Nanobody mutations against ribosomal protein uL24

The starting design is a nanobody modelled against large ribosomal subunit protein uL24 from unclassified Candidatus Dependentiae. All structures and binding changes here are computational predictions, not observations.

Target: MKMKKNDLVVVVSGDDKGKTGPIIDVSSKKGKVKVQNVGVAVRHARARRQGETSGIRKQERWIDASNVKKIEQ

Starting nanobody: QVQLVESGGGLAKPGGSLRLSCVATGTISKHYDAGWYRQAPGKDRELVAEILVLGITNYADSVKGRFTISRDDAKNAVYLQMSDLKSEDTAVYYCNIRQWRRVRGPLVYFEYWGQGTRVTVSS

In silico complex, binder last:
């Protein structure tokens, strides 16, 4: 099944099984997707240049497209 | 508009049982997450139990083996069966439903809360 940005999916396997969200990014070459609020990692972002904001960031990780299923609303 | 109506709270003795019900009015997706939270006086609200899409359930350690969450999608209802009640279970219990809905294109995350039902466990 083709996956595209803004498709609503459910995670069907792994630690995040049962979680839902829209696809926010697709890597067709790697067969991976990012799903909003799924697989979120906490990253400590540092200010590298004057004027940049430092702080804690949350980012979705790439997950295999085979681990999600498109669902209807 | 989605509204959640809780019922089933009240007074119980230690070792007793109660069944909480939460009925959603209005149209909700069949792809929703639901949960029960509780808040005792002077404490933060905490997750008690949740049931996700695909039927995956999660429980707070303090209630495992004693409480069971379930739902009836035909009735838009979520239940919490509470058994072997203890004084530390005394709290206001809140129903929560969470779902994604497409609003003219973009998906928007909606979260609904009930007004709470009081559970008191005392001898």
């Amino acid at each position: 099944m083709k996956m595209k940005k803004n498709d609503l999916v459910v995670v069907v396997s792994g630690d995040d099984k049962g979680k839902t969200g829209p696809i926010i990014d697709v890597s067709s070459k790697k067969g991976k997707v990012k799903v909003q609020n799924v697989g979120v990692a906490v990253r400590h972002a540092r200010a590298r240049r004057q004027g940049e904001t430092s702080g804690i960031r949350k980012q979705e990780r790439w997950i295999d497209a085979s681990n999600v299923k498109k669902i209807e609303q | 508009q989605v509204q959640l109506v809780e019922s089933g709270g009240g007074l119980a003795k230690p070792g007793g049982s109660l069944r909480l019900s939460c009925v959603a009015t209005g149209t909700i997706s069949k792809h929703y997450d639901a949960g029960w939270y509780r808040q005792a006086p002077g404490k933060d609200r905490e997750l008690v139990a949740e049931i996700l899409v695909l039927g995956i359930t999660n429980y707070a350690d303090s209630v495992k083996g004693r409480f069971t969450i379930s739902r009836d999608d035909a009735k838009n209802a979520v239940y919490l069966q509470m058994s072997d009640l203890k004084s530390e279970d005394t709290a206001v219990y809140y129903c929560n439903i969470r779902q994604w809905r497409r609003v003219r294109g973009p998906l928007v995350y909606f979260e609904y809360w009930g007004q709470g039902t009081r559970v008191t466990v005392s001898s």

Numbering is sequential along each chain. The nanobody's CDR2 loop lies against target Val10, Val12, Lys17, Gly18 and Thr20. CDR3 covers the target's Leu8 and Pro22 and reaches its Asn6 and Gln73, while His31 in CDR1 meets target Ile71 and Glu72. Each round mutates the nanobody and compares it with the reference, the best design so far.

Round 1. Binder Trp100 packs against target Leu8, Thr20, Gly21, Pro22 and Gln36 and hydrogen-bonds to the Thr20 backbone; binder Pro106 grazes target Asn6. Do W100Y and P106S favour or disfavour complex formation?

Result: Neither; predicted binding is about level, and the reference stays. Tyr100 loses the hydrogen bond and target Gln36 but keeps the other packing, so another aromatic ring seems tolerable. Ser106 remains peripheral.

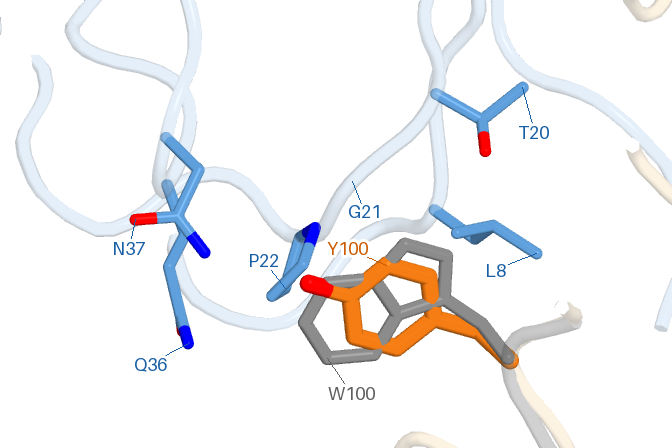
W100Y beside target Leu8, Thr20 and Pro22, with the old side chain gray, the new one orange and target residues blue. Throughout, dashed lines are the polar contacts of just the one model drawn; only those that persist from model to model count as bonds in the text.

Round 2. Binder Val53 rests on target Val10 and Thr20. Binder Arg102 and Gly105 hydrogen-bond to target Asn6, and Arg102 also to target Gln73. With V53I, R102K and G105D, would binding remain the same?

Result: No, it is predicted to decrease, and all three are dropped. The variant cannot be placed confidently. Crowding at 53 or losing glycine's flexibility could be responsible.

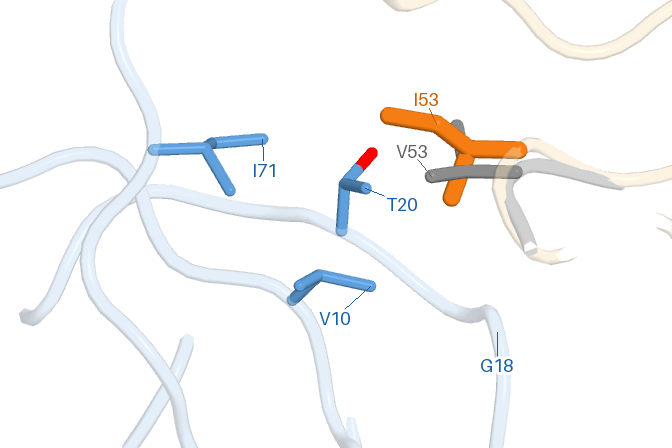
V53I, laid onto the earlier pose, near target Val10 and Thr20.

Round 3. Binder Leu107 touches target Leu8, Pro22 and Gln73, sharing the first two with binder Trp100. After W100M and L107A, does binding go down?

Result: Yes, predicted binding falls sharply, and both are discarded. No reliable pose emerges, plausibly because shrinking both side chains leaves their shared hydrophobic patch poorly covered.

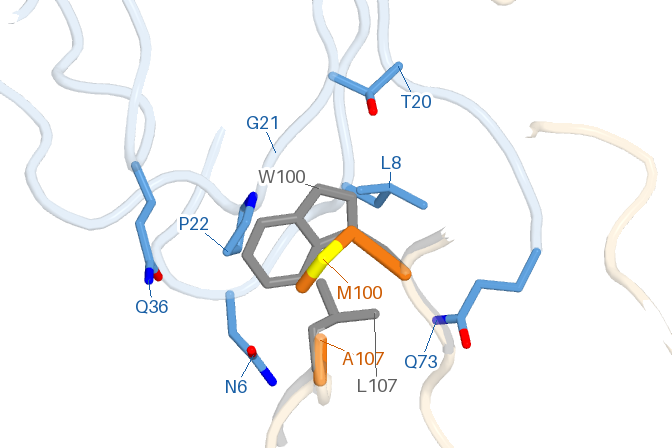
W100M and L107A, laid onto the earlier pose, near target Leu8 and Pro22.

Round 4. What happens to binding when Leu107, on target Leu8, Pro22 and Gln73, undergoes L107F alone?

Result: Predicted binding improves, making this the reference. Phe107 packs against target Asn6, Leu8 and Pro22, and its backbone hydrogen-bonds to Asn6, although binder Arg102 loses its bond there. The broad ring probably covers the patch more fully.

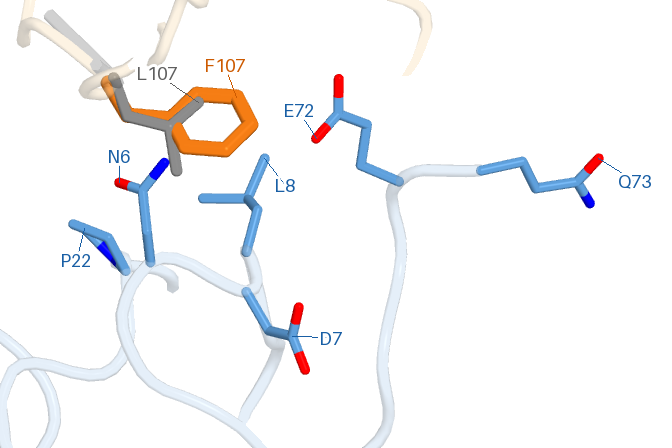
L107F among target Asn6, Leu8 and Pro22.

Round 5. Binder Leu54 nestles against target Val10, Val12, Lys17 and Gly18; binder Arg102 now only brushes target Asn6. Is the complex favoured or disfavoured by L54R and R102K?

Result: Disfavoured in the model, so neither is kept. Arg54 retains the target's two valines but brings positive charge near target Lys69, and binder Val53 loses target Val10. Repulsion is a likely contributor, since Lys102 stays marginal.

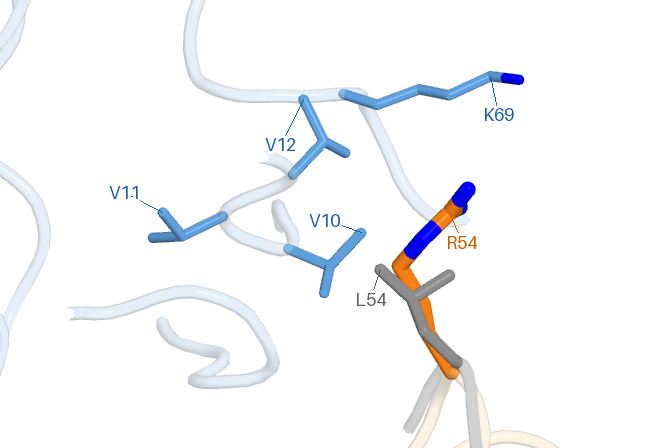
L54R near target Val10, Val12 and Lys69, with the old binder laid onto the new pose.

Round 6. Binder Leu52 contacts target Gly18, binder Ile56 contacts target Lys17, and binder Phe107 covers target Asn6, Leu8 and Pro22. Would L52F, I56H and F107D leave binding unchanged?

Result: No, a large decrease is predicted, and the reference holds. The pose is too uncertain to read. Charged aspartate should suit the hydrophobic patch poorly, though the other mutations may contribute.

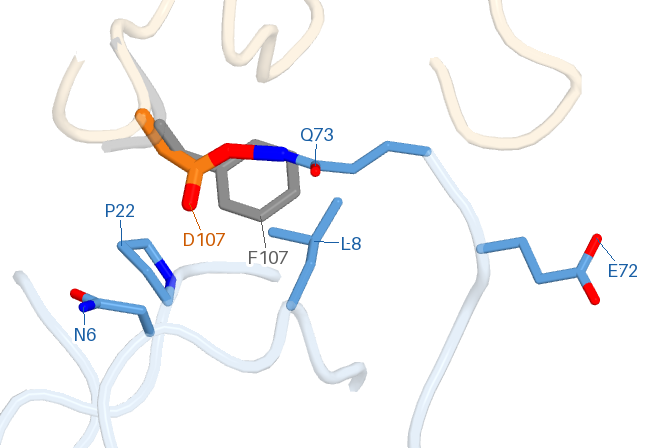
F107D near target Asn6, Leu8 and Pro22.

Round 7. Binder Leu52 sits on target Gly18, binder Val53 starts out on target Val10 and Thr20, and binder Pro106 skims target Asn6. Does binding drop after L52I, V53A and P106K?

Result: No, predicted binding rises, and all three enter the reference. Ala53 packs against target Gly18 and forms a backbone-to-backbone hydrogen bond with it, while Ile52 and Lys106 keep their predecessors' contacts. A smaller side chain may let the backbones approach, but its effect is not isolated.

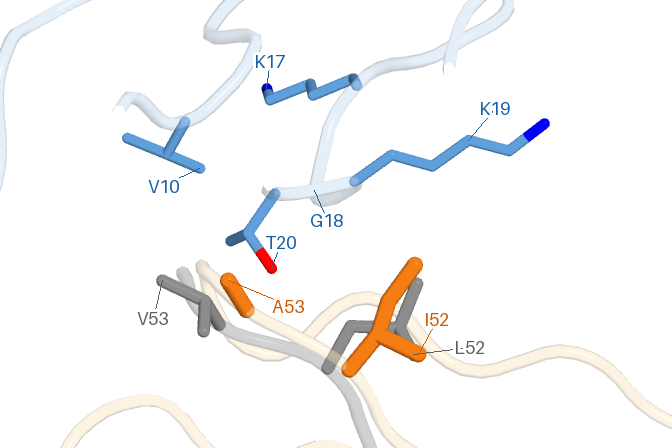
V53A and L52I near target Gly18 and Thr20.

Round 8. Binder Leu54 lies on target Val10, Val12, Lys17 and Gly18, whereas binder Tyr109 scarcely reaches target Asn37. What happens with L54P and Y109I?

Result: Predicted binding deteriorates greatly, and both are set aside. No dependable pose is found. Proline may distort CDR2 and remove leucine's packing, although position 109 could matter too.

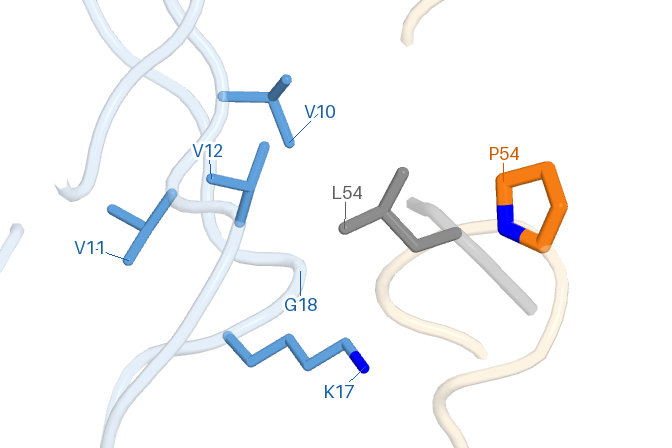
L54P, laid onto the earlier pose, near target Val10, Val12 and Lys17.

Round 9. Binder Ile56 leans on target Lys17. Does I56N favour or disfavour the complex?

Result: The model disfavours it, so Ile56 stays. Asn56 hardly touches target Lys17 and Gly18, and binder Ala53 loses its packing and hydrogen bond to Gly18. Isoleucine probably steadies the loop by resting on lysine's hydrocarbon stem.

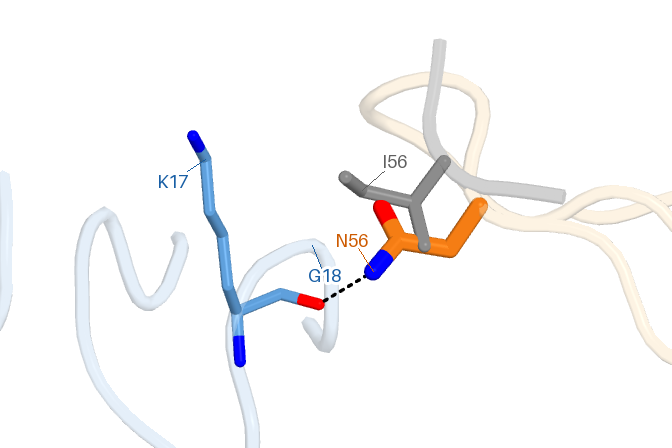
I56N beside target Lys17 and Gly18.

Round 10. Binder Ser29 has no steady target contact; binder Phe107 currently touches target Asn6, Leu8, Pro22 and Gln73. With S29H and F107L, would binding remain the same?

Result: Yes, approximately, in the prediction, and the reference is unchanged. His29 finds no lasting partner, Leu107 covers only target Leu8 and Pro22, and binder Trp100 loses target Gln36. Binder Arg102 regains its hydrogen bond to the target's Asn6 backbone, perhaps compensating.

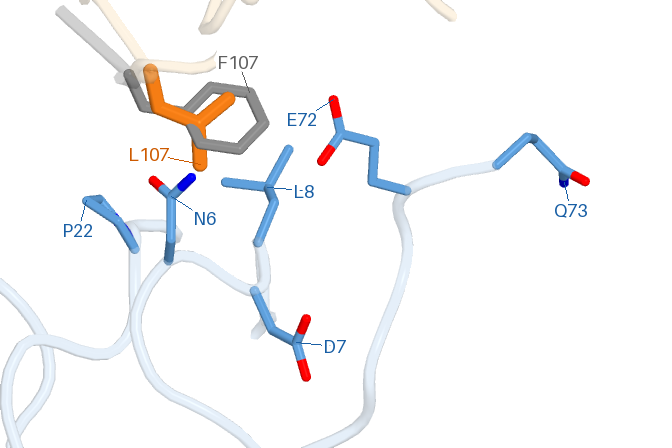
F107L near target Asn6, Leu8, Pro22 and Gln73.

Round 11. Binder Ser29 still lacks a partner, and binder Arg102 grazes target Asn6 and Gln73. Does binding go down after S29M and R102L?

Result: No, it is predicted to go up, and this becomes the reference. Met29 packs against target Gln73, while Leu102 only brushes target Asn6. Methionine's longer reach may explain the gain, though neither mutation is tested alone.

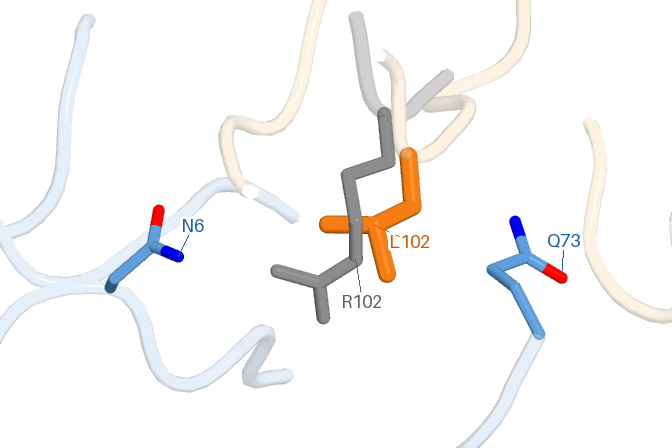
R102L near target Asn6 and Gln73.

Round 12. Binder Ile56 meets target Lys17, binder Lys106 skims target Asn6, and binder Phe107 covers target Asn6, Leu8 and Pro22. What happens with I56L, K106D and F107N?

Result: Predicted binding deteriorates, and none is retained. Contacts at 56 and 106 are unchanged. Asn107 hydrogen-bonds to target Asn6 and Gln73 and keeps Pro22, but loses Leu8, suggesting that polar bonds do not replace hydrophobic coverage here.

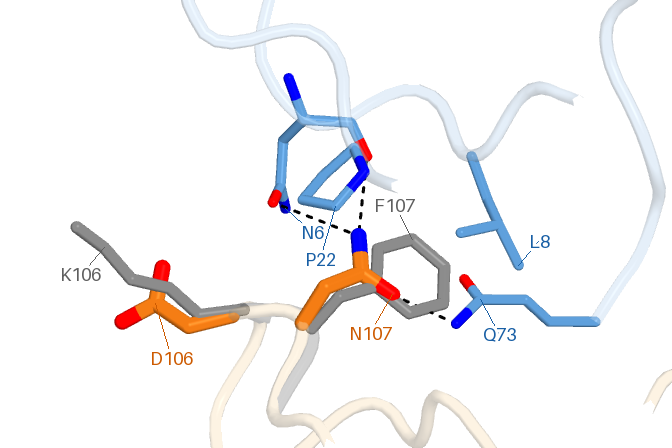
F107N and K106D near target Asn6, Leu8, Pro22 and Gln73.

Round 13. Binder Phe107 still spans target Asn6, Leu8 and Pro22. Is the complex favoured or disfavoured by F107L alone?

Result: Disfavoured, the model predicts, so Phe107 remains. Leucine keeps target Leu8 and Pro22 but misses Asn6. Unlike in round 10, the binder has no Arg102 to offer a compensating bond, which may explain the difference.

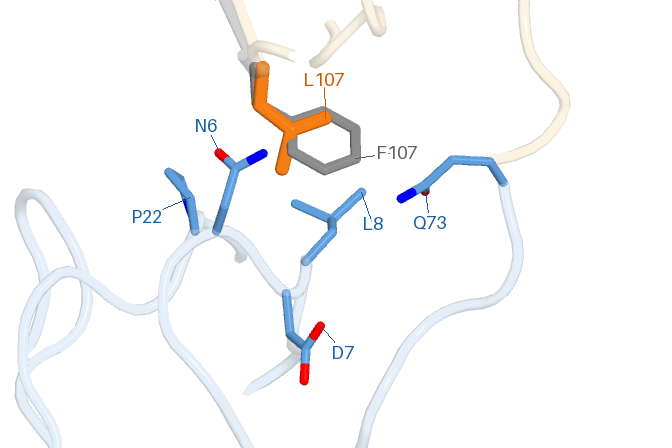
F107L beside target Asn6, Leu8 and Pro22.

Round 14. Binder Lys30 hydrogen-bonds through its backbone to target Gln73. Binder Trp100 retains its original packing and bonds to target Thr20 and Gln73, while binder Phe107 covers its usual patch. Would K30R, W100F and F107I leave binding the same?

Result: No, predicted binding decreases greatly, and all are dropped. Arg30 merely grazes target Glu72. Phe100 keeps target Leu8, Gly21 and Pro22 but no hydrogen bonds, Ile107 keeps only Pro22, and binder Gly105 loses its bond to target Asn6. These losses probably add up.

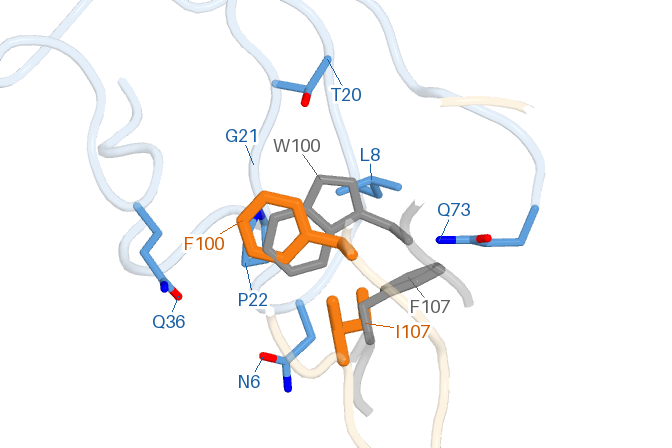
W100F and F107I near target Leu8, Thr20 and Pro22.

Round 15. Binder Leu102 hardly reaches target Asn6. After L102V, does binding fall?

Result: No, predicted binding stays about level, and the reference keeps leucine. Val102 has no steady target contact, so leucine's light touch apparently contributes little.

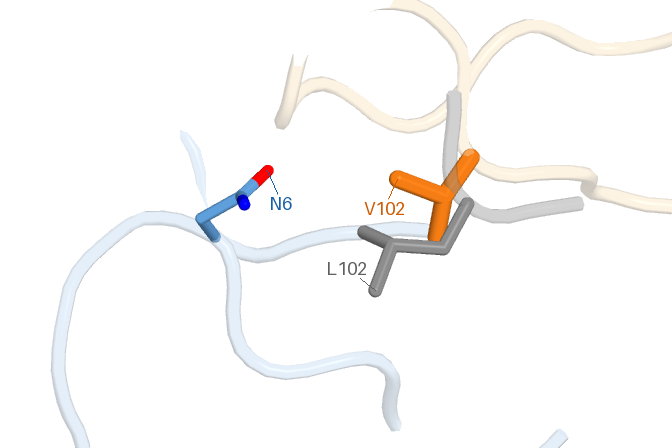
L102V near target Asn6.

Round 16. What happens when Phe107, on target Asn6, Leu8 and Pro22, undergoes F107V?

Result: Predicted binding deteriorates sharply, so valine is not adopted. It touches only target Pro22. Hydrophobicity alone seems insufficient without the length to reach target Leu8 and Asn6.

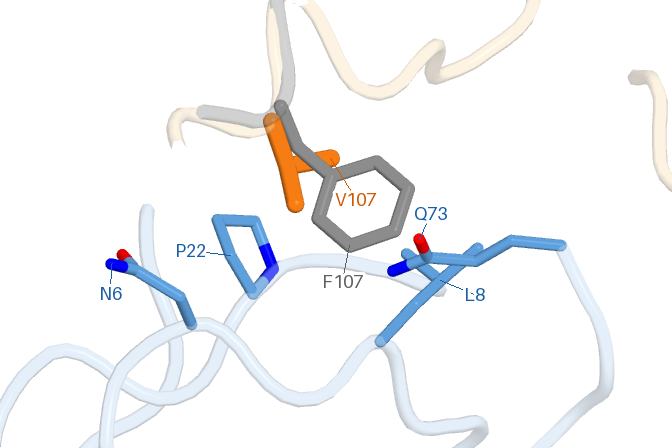
F107V near target Asn6, Leu8 and Pro22.

Round 17. Binder Ile52 packs against target Gly18. Does I52V favour or disfavour the complex?

Result: It is disfavoured in the prediction, and Ile52 stays. Val52 still packs against target Gly18, so the contacts do not explain the decline.

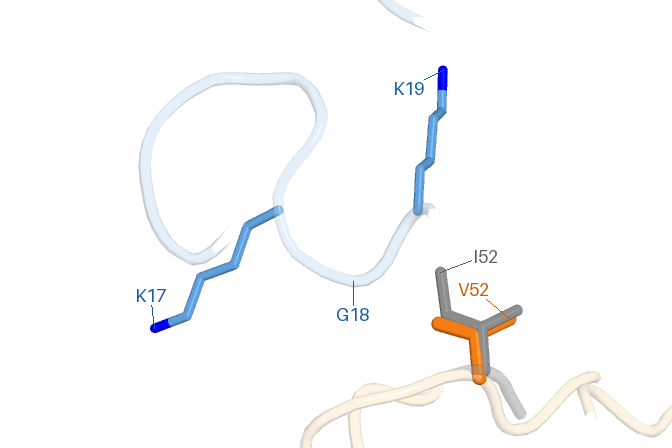
I52V beside target Gly18.

The best design overall comes from round 11 and carries S29M, L52I, V53A, R102L, P106K and L107F. Its predicted binding is far better than the starting design's, with moderate confidence in the modelled interface.

Final nanobody: QVQLVESGGGLAKPGGSLRLSCVATGTIMKHYDAGWYRQAPGKDRELVAEIIALGITNYADSVKGRFTISRDDAKNAVYLQMSDLKSEDTAVYYCNIRQWRLVRGKFVYFEYWGQGTRVTVSS

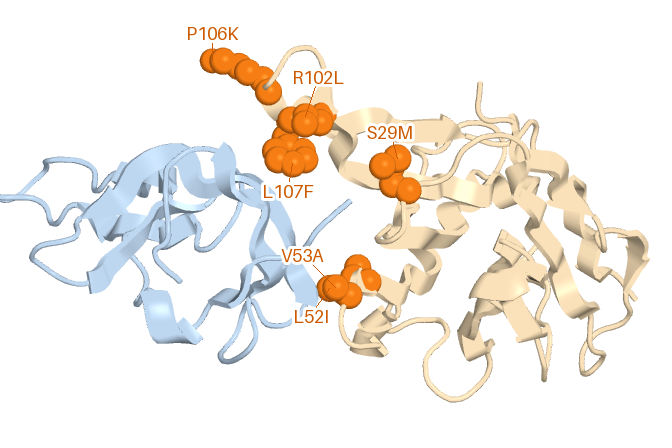
The final complex, with the target pale blue, the binder pale orange and side chains that differ from the start as orange spheres.

Against this target, the predictions favour large aromatic side chains over its Leu8 and Pro22. Phenylalanine at binder position 107 also reaches target Asn6, and tryptophan at 100 adds hydrogen bonding to target Thr20, though tyrosine appears tolerable. In CDR2 they favour Leu54 on the target's Val10 and Val12, Ile56 on its Lys17, and Ile52 at its Gly18. Small Ala53 at target Gly18 and long Met29 at target Gln73 may help, but each arrives with other mutations. Binder positions 102 and 106 look peripheral in the final design. The predictions argue against short or polar side chains at 107, asparagine at 56 and valine at 52 and, less certainly, against proline or positive charge at 54.